# Designing a minibinder against steroid receptor RNA activator 1

How does a small protein grip a helical surface where oily and charged side chains sit side by side? This site on steroid receptor RNA activator 1 mixes valines and a methionine with arginines, a lysine and aspartates. Covering the nonpolar groups is generally favorable, while burying a charge without a partner is costly.

Target sequence: MGTCPATGVEPPSSPVTESEALMEDVLRPLEQALEDCRGHTKQVYDDISRRLALLQEQWAGGKLSIPVKKRMALLVQELSHHQWDAADDIHRSLMVDHVTEVSQWMVGVKRLIAEKKSLSSEEAEQEKSTVASENQYQASNSLPNLGGSPDSLT

Starting minibinder: QWDKFKEKFKKFMEILKKFGDYKFFIAFFELFQQFTDDDEETMEYALEFIMEIFEFHIKRIRKKRKKKKQ

Predicted complex (target, then binder):
């Protein structure tokens, strides 16, 4: 042990990498998102649950390629960080690049992204009335992207 | 209601067939077969997904063909 110290190598740019995406790191956030969504449509809830079970079954059965596993790990990370549009972009890329592999369960994942986005909007309104939690809004959009927006910014 | 959904899906599939995009044709066909007429809400949710991806994918294909004509 200790023969290959971690020092000889530069700090890795990405902590999680390549072929080691764990099934639990993808499935658990998706199942939590399903439980967080208090939609009244039981039929849709049951269908999403069935799609997540299919995803788990295909993952455990070795039927998912490494690129799909890696992008799904990124998707749920974006979802956990409330980056709904980024998660959406990833789901579209998975569909156009890996449609035969992902299409049967991606329909459920896409619905969860939309449901979480809707739920988050409701919580943001409540937060405004409770306390000034401020600070870490990331003002990362410190400047609106006025140029390319298709809205009325001309 | 269900007839409207089936008709729209058929039009999508015809376009995919015209483009020779058999991967998407088969995938969407198999996905659609998993939704029956017994629940309009699940059919609508599936069709919304299919429509979004179809429009995104078709735009990609059209851009690709436009570049090739250059």
């Amino acid at each position: 042990m200790g023969t290959c110290p971690a020092t000889g190598v530069e700090p890795p740019s990405s902590p999680v990498t390549e072929s080691e995406a764990l099934m639990e790191d993808v499935l658990r956030p998706l199942e939590q998102a399903l439980e967080d969504c208090r939609g009244h449509t039981k039929q849709v809830y049951d269908d999403i649950s069935r799609r997540l079970a299919l995803l788990q079954e295909q993952w455990a059965g070795g039927k998912l390629s490494i690129p799909v596993k890696k992008r799904m790990a990124l998707l749920v990370q974006e979802l956990s960080h409330h980056q709904w549009d980024a998660a959406d972009d990833i789901h579209r890329s998975l569909m156009v690049d890996h449609v035969t592999e992902v299409s049967q369960w991606m329909v459920g994942v896409k619905r969860l992204i939309a449901e979480k986005k809707s739920l988050s909007s409701e919580e943001a309104e409540q937060e405004k009335s409770t306390v000034a939690s401020e600070n870490q809004y990331q003002a990362s959009n410190s400047l609106p992207n006025l140029g390319g927006s298709p809205d009325s910014l001309t | 209601q269900w007839d409207k959904f089936k008709e729209k899906f058929k039009k999508f599939m015809e376009i995919l067939k015209k483009f020779g995009d058999y991967k998407f044709f088969i995938a969407f066909f198999e996905l659609f077969q998993q939704f029956t007429d017994d629940d309009e809400e699940t059919m609508e949710y599936a069709l919304e997904f299919i429509m979004e991806i179809f429009e995104f994918h078709i735009k990609r294909i059209r851009k690709k063909r436009k570049k090739k004509k250059q």

All structures here are computer models, and all binding effects are predicted from them rather than measured. The binder meets the target mainly through its second and third helices. Each design edits the baseline, meaning the best binder so far, and is compared with it.

## p.Ala27Leu/p.Asp38Glu/p.His57Leu

Do these edits leave binding intact? No, they are predicted to impair it severely. In the baseline, Ala27 of helix 2 grazes target Val99 and Ser103, Asp38 in the following loop makes no lasting contact, and His57 of helix 3 rests on target Val96. Leucine might crowd position 27, but the model finds no reliable pose to confirm that.

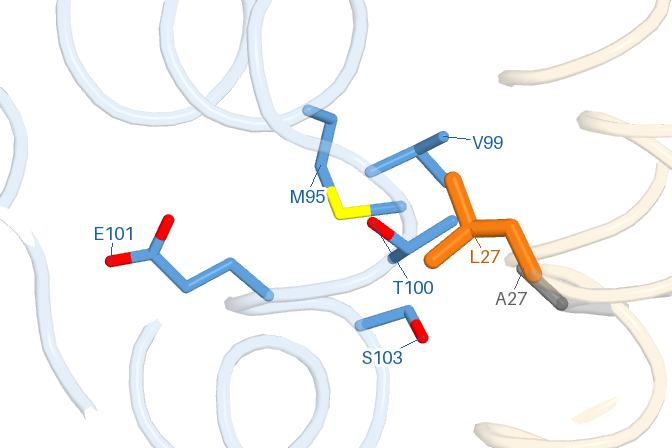
The p.Ala27Leu edit overlaid on the baseline pose near target Val99 and Ser103, with the old side chain gray, the new one orange and target residues blue. Throughout, dashed lines are the polar contacts of just the one model drawn; the text follows the consensus of the predictions, so the two can differ.

## p.Leu31Asn/p.Glu41Gln/p.Thr42Val/p.Phe56Arg

True or false: this design binds less well than the baseline. True, far less well by prediction, and its placement is uncertain. Leu31 ordinarily covers target Val107, and Phe56 covers target Arg92 and Val96, so polar replacements plausibly sacrifice packing. The other edits alter the start of helix 3, beside target Thr41, Gln43 and Val44.

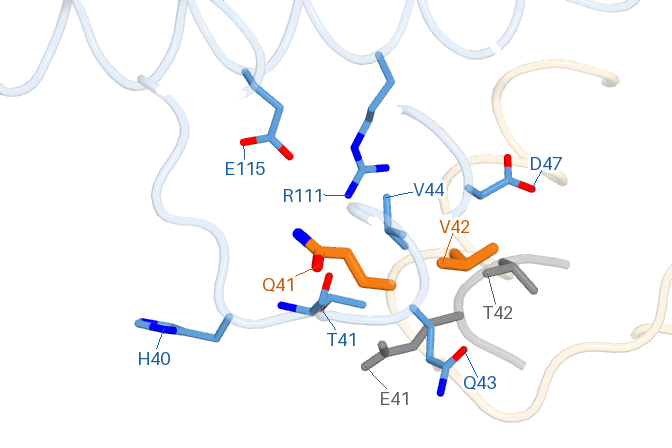
The p.Glu41Gln/p.Thr42Val edits overlaid on the baseline pose near target Thr41, Gln43 and Val44.

## p.Phe35Leu/p.Glu52Val/p.Ile53Thr/p.Arg60Glu

In short, what is the expected effect on binding? A steep decline, with no trustworthy pose. Valine cannot keep the salt bridges from Glu52, in helix 3, to target Arg92 and Lys110, and threonine puts a hydroxyl where Ile53 meets target Met95. Either could matter, as could shrinking loop residue 35 or reversing the charge at 60.

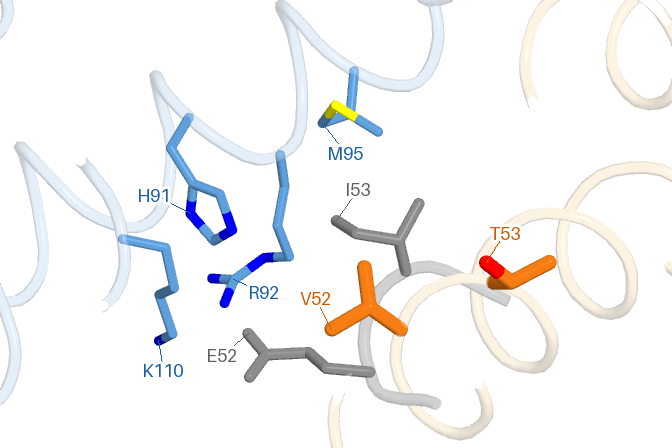
The p.Glu52Val/p.Ile53Thr edits overlaid on the baseline pose near target Arg92, Met95 and Lys110.

## p.Phe24Tyr/p.Glu41Ile/p.Glu52Asn/p.Arg60Tyr

Does binding survive these edits unharmed? No, it is predicted to suffer badly. Phe24 of helix 2 lies on target Met95, Val96 and Val99, and tyrosine adds hydrogen bonds to the backbone there. However, Asn52 loses the salt bridges, Ile41 loses the hydrogen bond to target Thr41, and Tyr60 leaves target Val96. These losses seem to outweigh the gain.

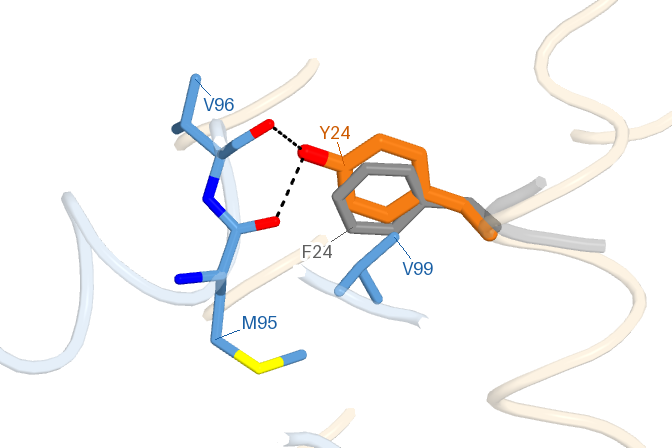
The p.Phe24Tyr edit near target Met95, Val96 and Val99, with the old binder overlaid on the new pose.

## p.Trp2Ile/p.Phe24Asn/p.Glu41Tyr/p.Tyr45Phe

True or false: this design falls behind the baseline. True, its predicted binding is much weaker. The pose shifts, and Asn24 reaches only target Val99. Tyr41 hydrogen-bonds to target Arg111, but Phe45 disengages, whereas Tyr45 touched target Asp47, Val107 and Arg111. Position 2, in helix 1, stays out of contact.

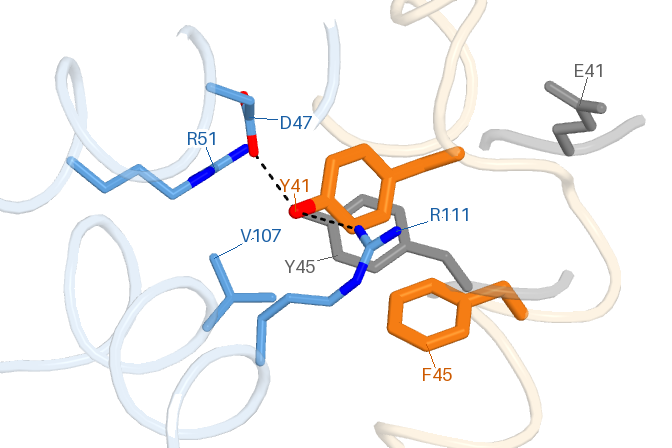
The p.Glu41Tyr/p.Tyr45Phe edits near target Asp47, Val107 and Arg111, with the old binder overlaid on the new pose.

## p.Phe28Tyr/p.Glu30Ile/p.Glu41Gln/p.Glu52Arg

What should these edits do to binding? They are expected to diminish it greatly, and no dependable pose emerges. Arg52 would face the positive target residues Arg92 and Lys110, making repulsion a reasonable suspect. The design also adds a hydroxyl to the ring covering target Met95 and removes the charges at binder positions 30 and 41.

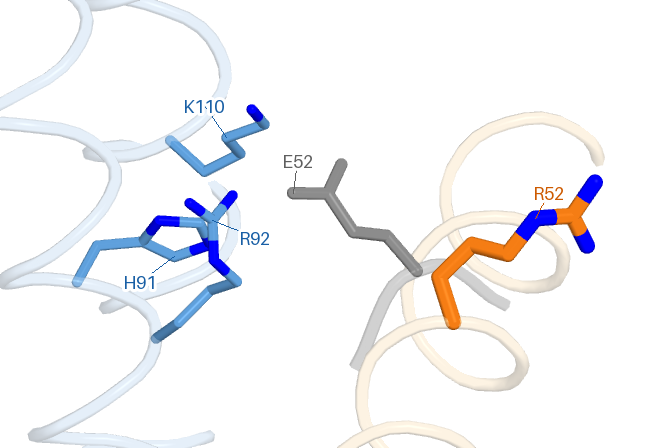
The p.Glu52Arg edit overlaid on the baseline pose near target Arg92 and Lys110.

## p.Leu31Phe/p.Phe35Tyr/p.Asp39Glu

Is binding preserved? No, the prediction is that it weakens. Phe31 extends from target Val107 to Arg51 and Gln104, Tyr35 hydrogen-bonds to target Asp47 and Arg51, and Glu39 pairs with target Arg50. Meanwhile, binder Glu41 and Tyr45 lose their hydrogen bonds to target Thr41 and Asp47. With so much gained, the contacts do not readily explain the decline.

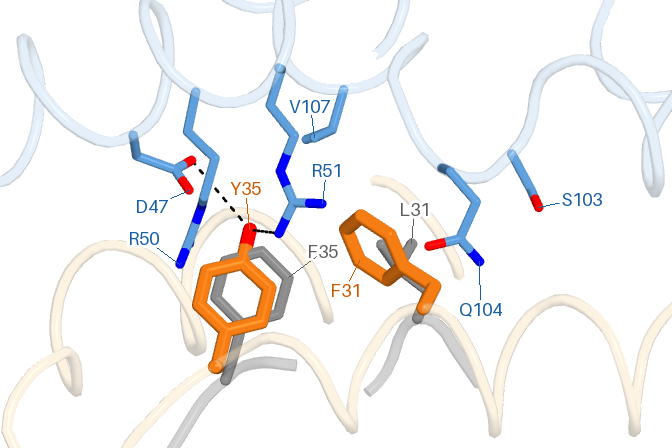
The p.Leu31Phe/p.Phe35Tyr edits near target Asp47, Arg51, Gln104 and Val107.

## p.Asp39Pro/p.Glu41Phe/p.Thr42Lys

True or false: this design no longer matches the baseline. True, it is predicted to bind far less well. The original residues meet target Thr41, Gln43 and Val44 where the binder's loop enters helix 3. Removing acids and adding lysine may be unfavorable near the target's arginines, though no reliable pose is available to check.

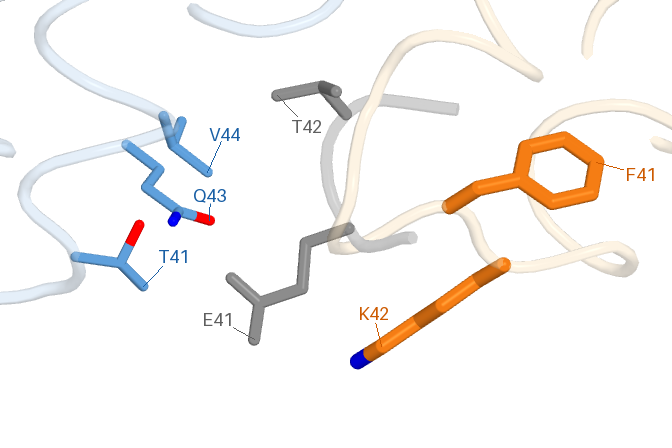
The p.Glu41Phe/p.Thr42Lys edits near target Thr41, Gln43 and Val44.

## p.Phe24Gln/p.Ala46Arg/p.Arg60Lys

Briefly, how is binding expected to respond? It should drop sharply. Gln24 keeps target Val99 but uncovers Met95 and Val96, and Lys60 only brushes that same Val96. Arg46, replacing an alanine with no steady contact, pairs with target Asp47 but also approaches target Arg50 and Arg51. Repulsion may cancel that salt bridge's benefit.

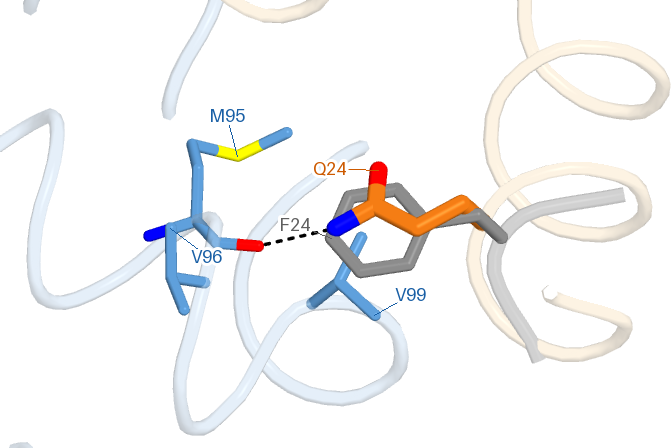
The p.Phe24Gln edit near target Met95, Val96 and Val99.

## p.Phe49Tyr/p.Glu52Asp/p.Arg60Asn

Do these edits leave binding intact? No, modelled binding is impaired. The pose moves, and Tyr49 in helix 3 hydrogen-bonds to target His91 while giving up phenylalanine's contacts with target Met95, Met106 and Val107. Asp52 bridges to target Arg92 but not Lys110, perhaps for lack of reach, and Asn60 loses touch with the target.

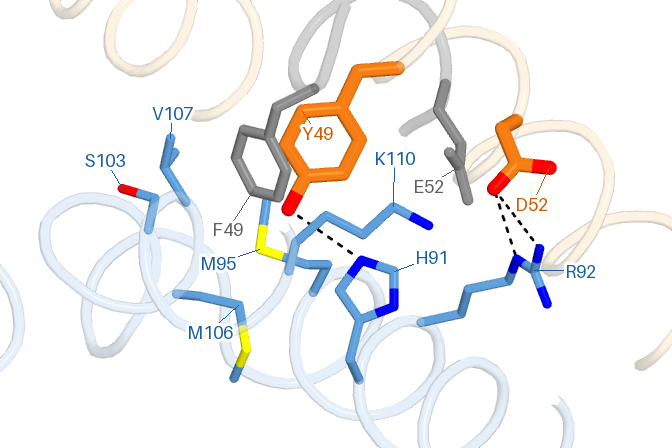
The p.Phe49Tyr/p.Glu52Asp edits near target His91, Arg92, Met95 and Lys110.

## p.Thr42Val/p.Tyr45Phe/p.Ile53Val

True or false: this design binds less well than the baseline. False, it is predicted to bind better, and it becomes the new baseline. Val42 lies against target Val44 and Asp47, trading away Gln43. Phe45 gives up the hydrogen bond to target Asp47 and settles against Lys110, Arg111 and Ala114. The smaller Val53 keeps only target Met95, while binder Phe49 and Glu52 gain packing on target His91 and Arg92, respectively.

Helix 3 may simply seat better, since the carbon stems of lysine and arginine offer a ring good packing. Val42 and Phe45 each appeared in an earlier losing design, so context evidently matters.

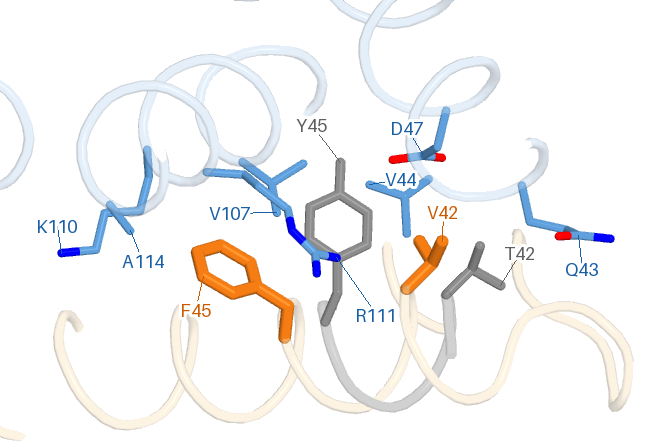
The p.Thr42Val/p.Tyr45Phe edits near target Val44, Asp47, Lys110, Arg111 and Ala114.

## p.Phe24Met/p.Asp38Asn/p.Glu52Trp/p.Phe56Tyr

What is the expected effect on binding? A large loss, with no credible pose. Tryptophan replaces Glu52's salt bridges with neutral bulk, and flexible methionine replaces the ring on target Met95, Val96 and Val99. These look more disruptive than the edits at 38 and 56, but their effects cannot be separated.

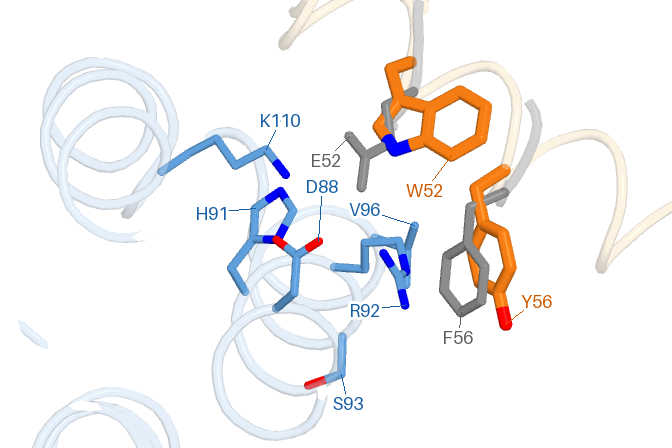
The p.Glu52Trp/p.Phe56Tyr edits overlaid on the baseline pose near target Arg92, Val96 and Lys110.

## p.Phe28Tyr/p.Glu41Gln/p.Phe49Val/p.Glu52Pro

Does binding hold up? No, it is predicted to deteriorate greatly. Tyr28 still covers target Met95, but Gln41 loses the salt bridge that Glu41 makes with target Arg111 in this baseline. Val49 touches only target Lys110 and Arg111. Pro52 contacts nothing steadily and may distort helix 3, since proline lacks a backbone hydrogen-bond donor.

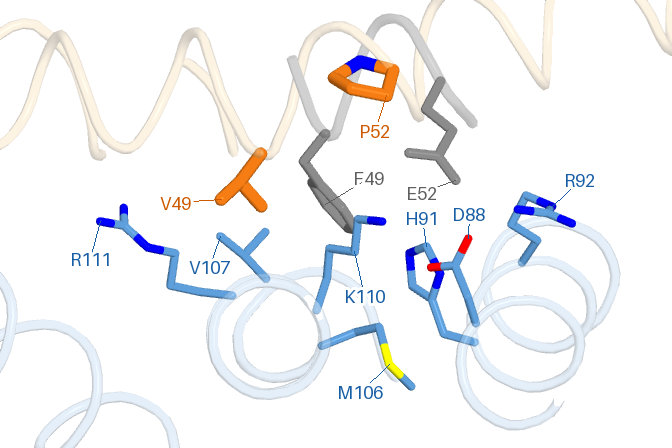
The p.Phe49Val/p.Glu52Pro edits near target His91, Arg92, Lys110 and Arg111.

## p.Phe24Asn/p.Phe49Asn/p.Phe56Tyr

True or false: the baseline binds better than this design. True, by a wide predicted margin. Asn24 again retains only target Val99. Asn49 hydrogen-bonds to target His91 but leaves Met95, Met106 and Val107, and binder Glu52 loses its bridge to target Arg92. Tyr56 keeps phenylalanine's contacts, so the cost more likely lies with the asparagines.

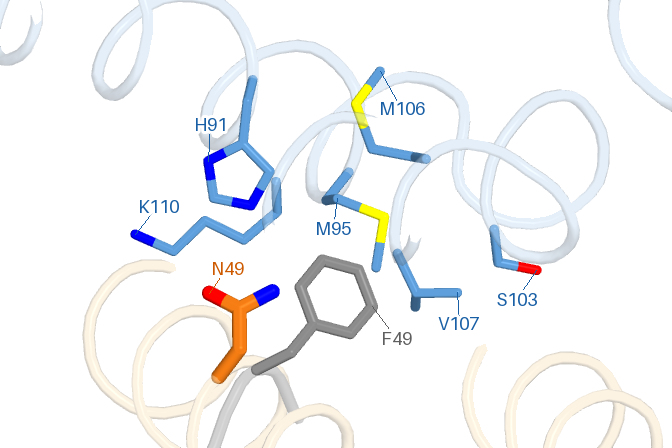
The p.Phe49Asn edit near target His91, Met95, Val107 and Lys110.

## p.Phe24Ser/p.Phe45Tyr/p.Phe56Leu/p.Arg60Met

What is expected of binding here? Weaker. Ser24 hardly reaches target Val99. Tyr45 recovers its hydrogen bond to target Asp47 but leaves Lys110 and Ala114. Leu56 and Met60 both still cover target Val96, though methionine cannot keep the salt bridge that Arg60 now makes with target Asp97. Lost packing and charge pairing may both contribute.

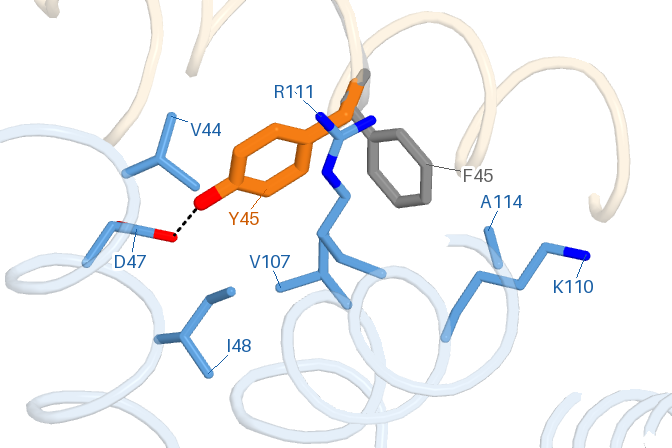
The p.Phe45Tyr edit near target Asp47, Lys110, Arg111 and Ala114.

## p.Gln34Ser/p.Asp39His/p.Glu52Tyr/p.His57Val

Do these edits spare binding? No, they are predicted to damage it heavily, and the pose is unresolved. Serine may be too short for the hydrogen bonds from Gln34, in helix 2, to target Arg51 and Gln104. Tyr52 removes the acid beside target Arg92 and Lys110. The roles of His39 and Val57 are unclear.

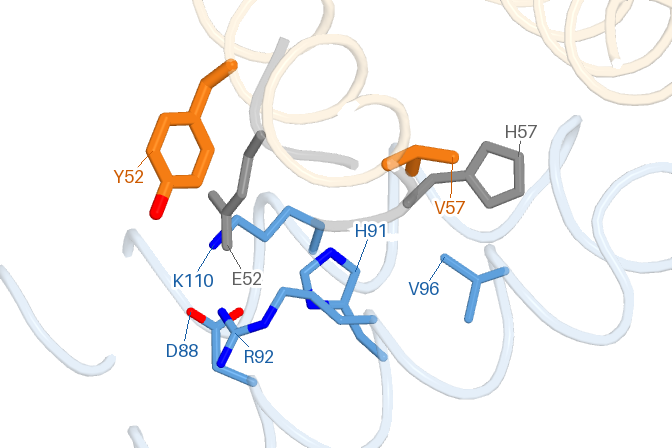
The p.Glu52Tyr/p.His57Val edits overlaid on the baseline pose near target Arg92, Val96 and Lys110.

## p.Gln34Asp/p.Phe49Asp/p.Phe56Tyr/p.His57Leu

True or false: this design no longer binds as well as the baseline. False, its predicted binding improves, and these edits carry forward. Asp34 exchanges glutamine's hydrogen bonds for salt bridges to target Arg50 and Arg51. Asp49 surrenders the ring's nonpolar contacts but hydrogen-bonds to target His91 and lies against Lys110. Tyr56 and Leu57 keep target Val96 covered, while binder Ala27 and Phe28 gain contact with target Val99.

Added negative charge plausibly suits this basic surface, although no edit can claim the gain alone.

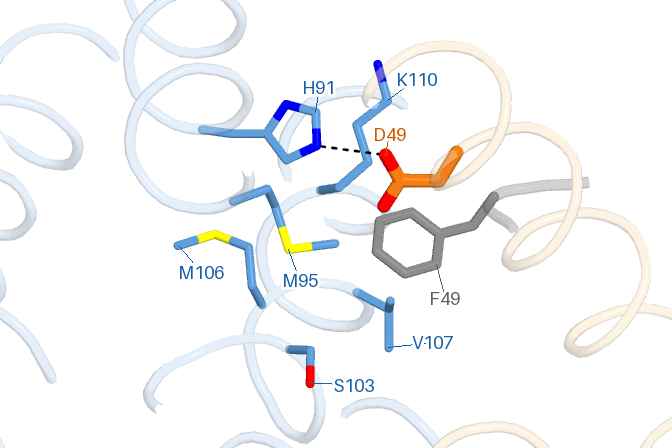
The p.Phe49Asp edit near target His91, Met95, Val107 and Lys110.

## p.Lys11Arg/p.Asp38Glu/p.Glu41Phe

What effect on binding is expected? A decrease. Position 11 stays clear of the target, and Glu38 loses aspartate's backbone hydrogen bond to target Gln43. Phe41 trades the salt bridge with target Arg111 for packing on Thr41 and Val44. Binder Asp49 takes up that arginine but loses its hydrogen bond to target His91, apparently a poor exchange overall.

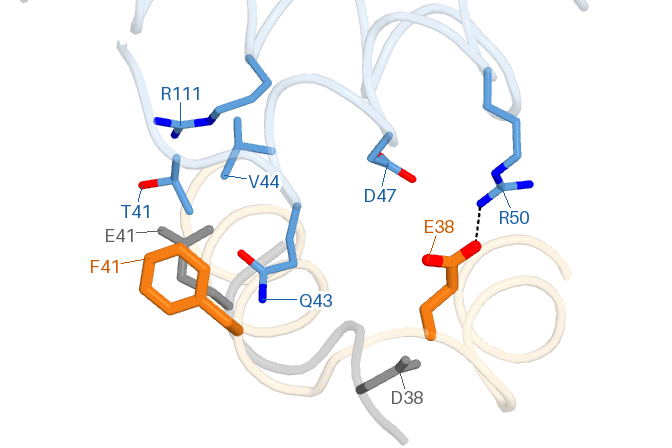
The p.Asp38Glu/p.Glu41Phe edits near target Thr41, Gln43, Val44 and Arg111.

## p.Phe24Asn/p.Glu41Phe/p.Asp49Asn

Do these edits leave binding intact? No, predicted binding falls steeply, and the model cannot place the binder reliably. The design removes the ring on target Val96 and Val99 along with the acids beside target Arg111 and Lys110, so packing and electrostatics probably both suffer.

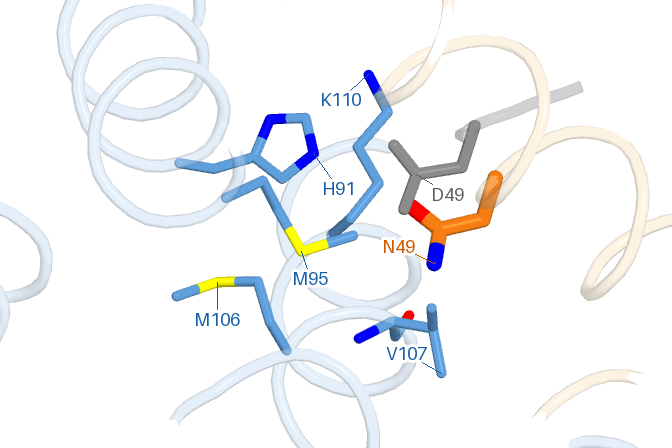
The p.Asp49Asn edit overlaid on the baseline pose near target His91 and Lys110.

## What this target wants

The best design carries p.Gln34Asp/p.Thr42Val/p.Tyr45Phe/p.Phe49Asp/p.Ile53Val/p.Phe56Tyr/p.His57Leu. It is predicted to bind better than the start, with a confidently modelled interface.

Final minibinder: QWDKFKEKFKKFMEILKKFGDYKFFIAFFELFQDFTDDDEEVMEFALEDIMEVFEYLIKRIRKKRKKKKQ

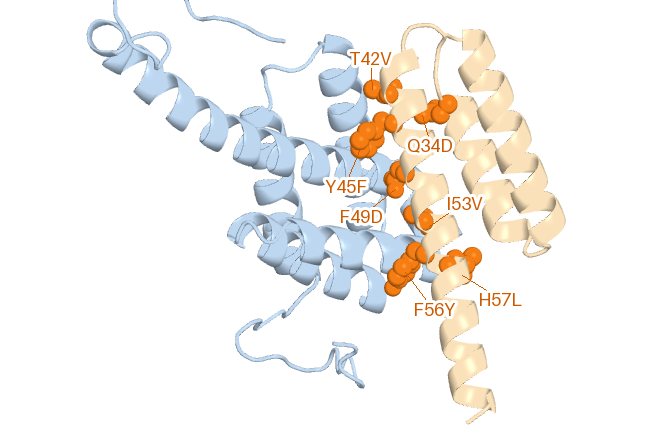
The final complex, with the target pale blue, the binder pale orange and side chains that differ from the start as orange spheres.

The predictions favor nonpolar packing flanked by matched charges. Binder Phe24, Ala27, Phe28, Val53, Tyr56 and Leu57 cover the patch formed by target Met95, Val96 and Val99. Leu31 covers target Val107, Val42 meets target Val44, and Phe45 lies along target Lys110, Arg111 and Ala114.

Around this packing, the models favor acids facing the target's basic residues: Asp34 at Arg50 and Arg51, Glu41 at Arg111, Asp49 at His91 and Lys110, and Glu52 at Lys110. Binder Arg60 supplies the opposite charge for target Asp97.

They disfavor replacing binder Phe24, Glu41, Glu52 or Arg60, since every design that does so loses ground, and they give no support to adding positive charge near the target's arginines. Because edits always come in groups, these are inferred preferences, firmest where a pattern recurs.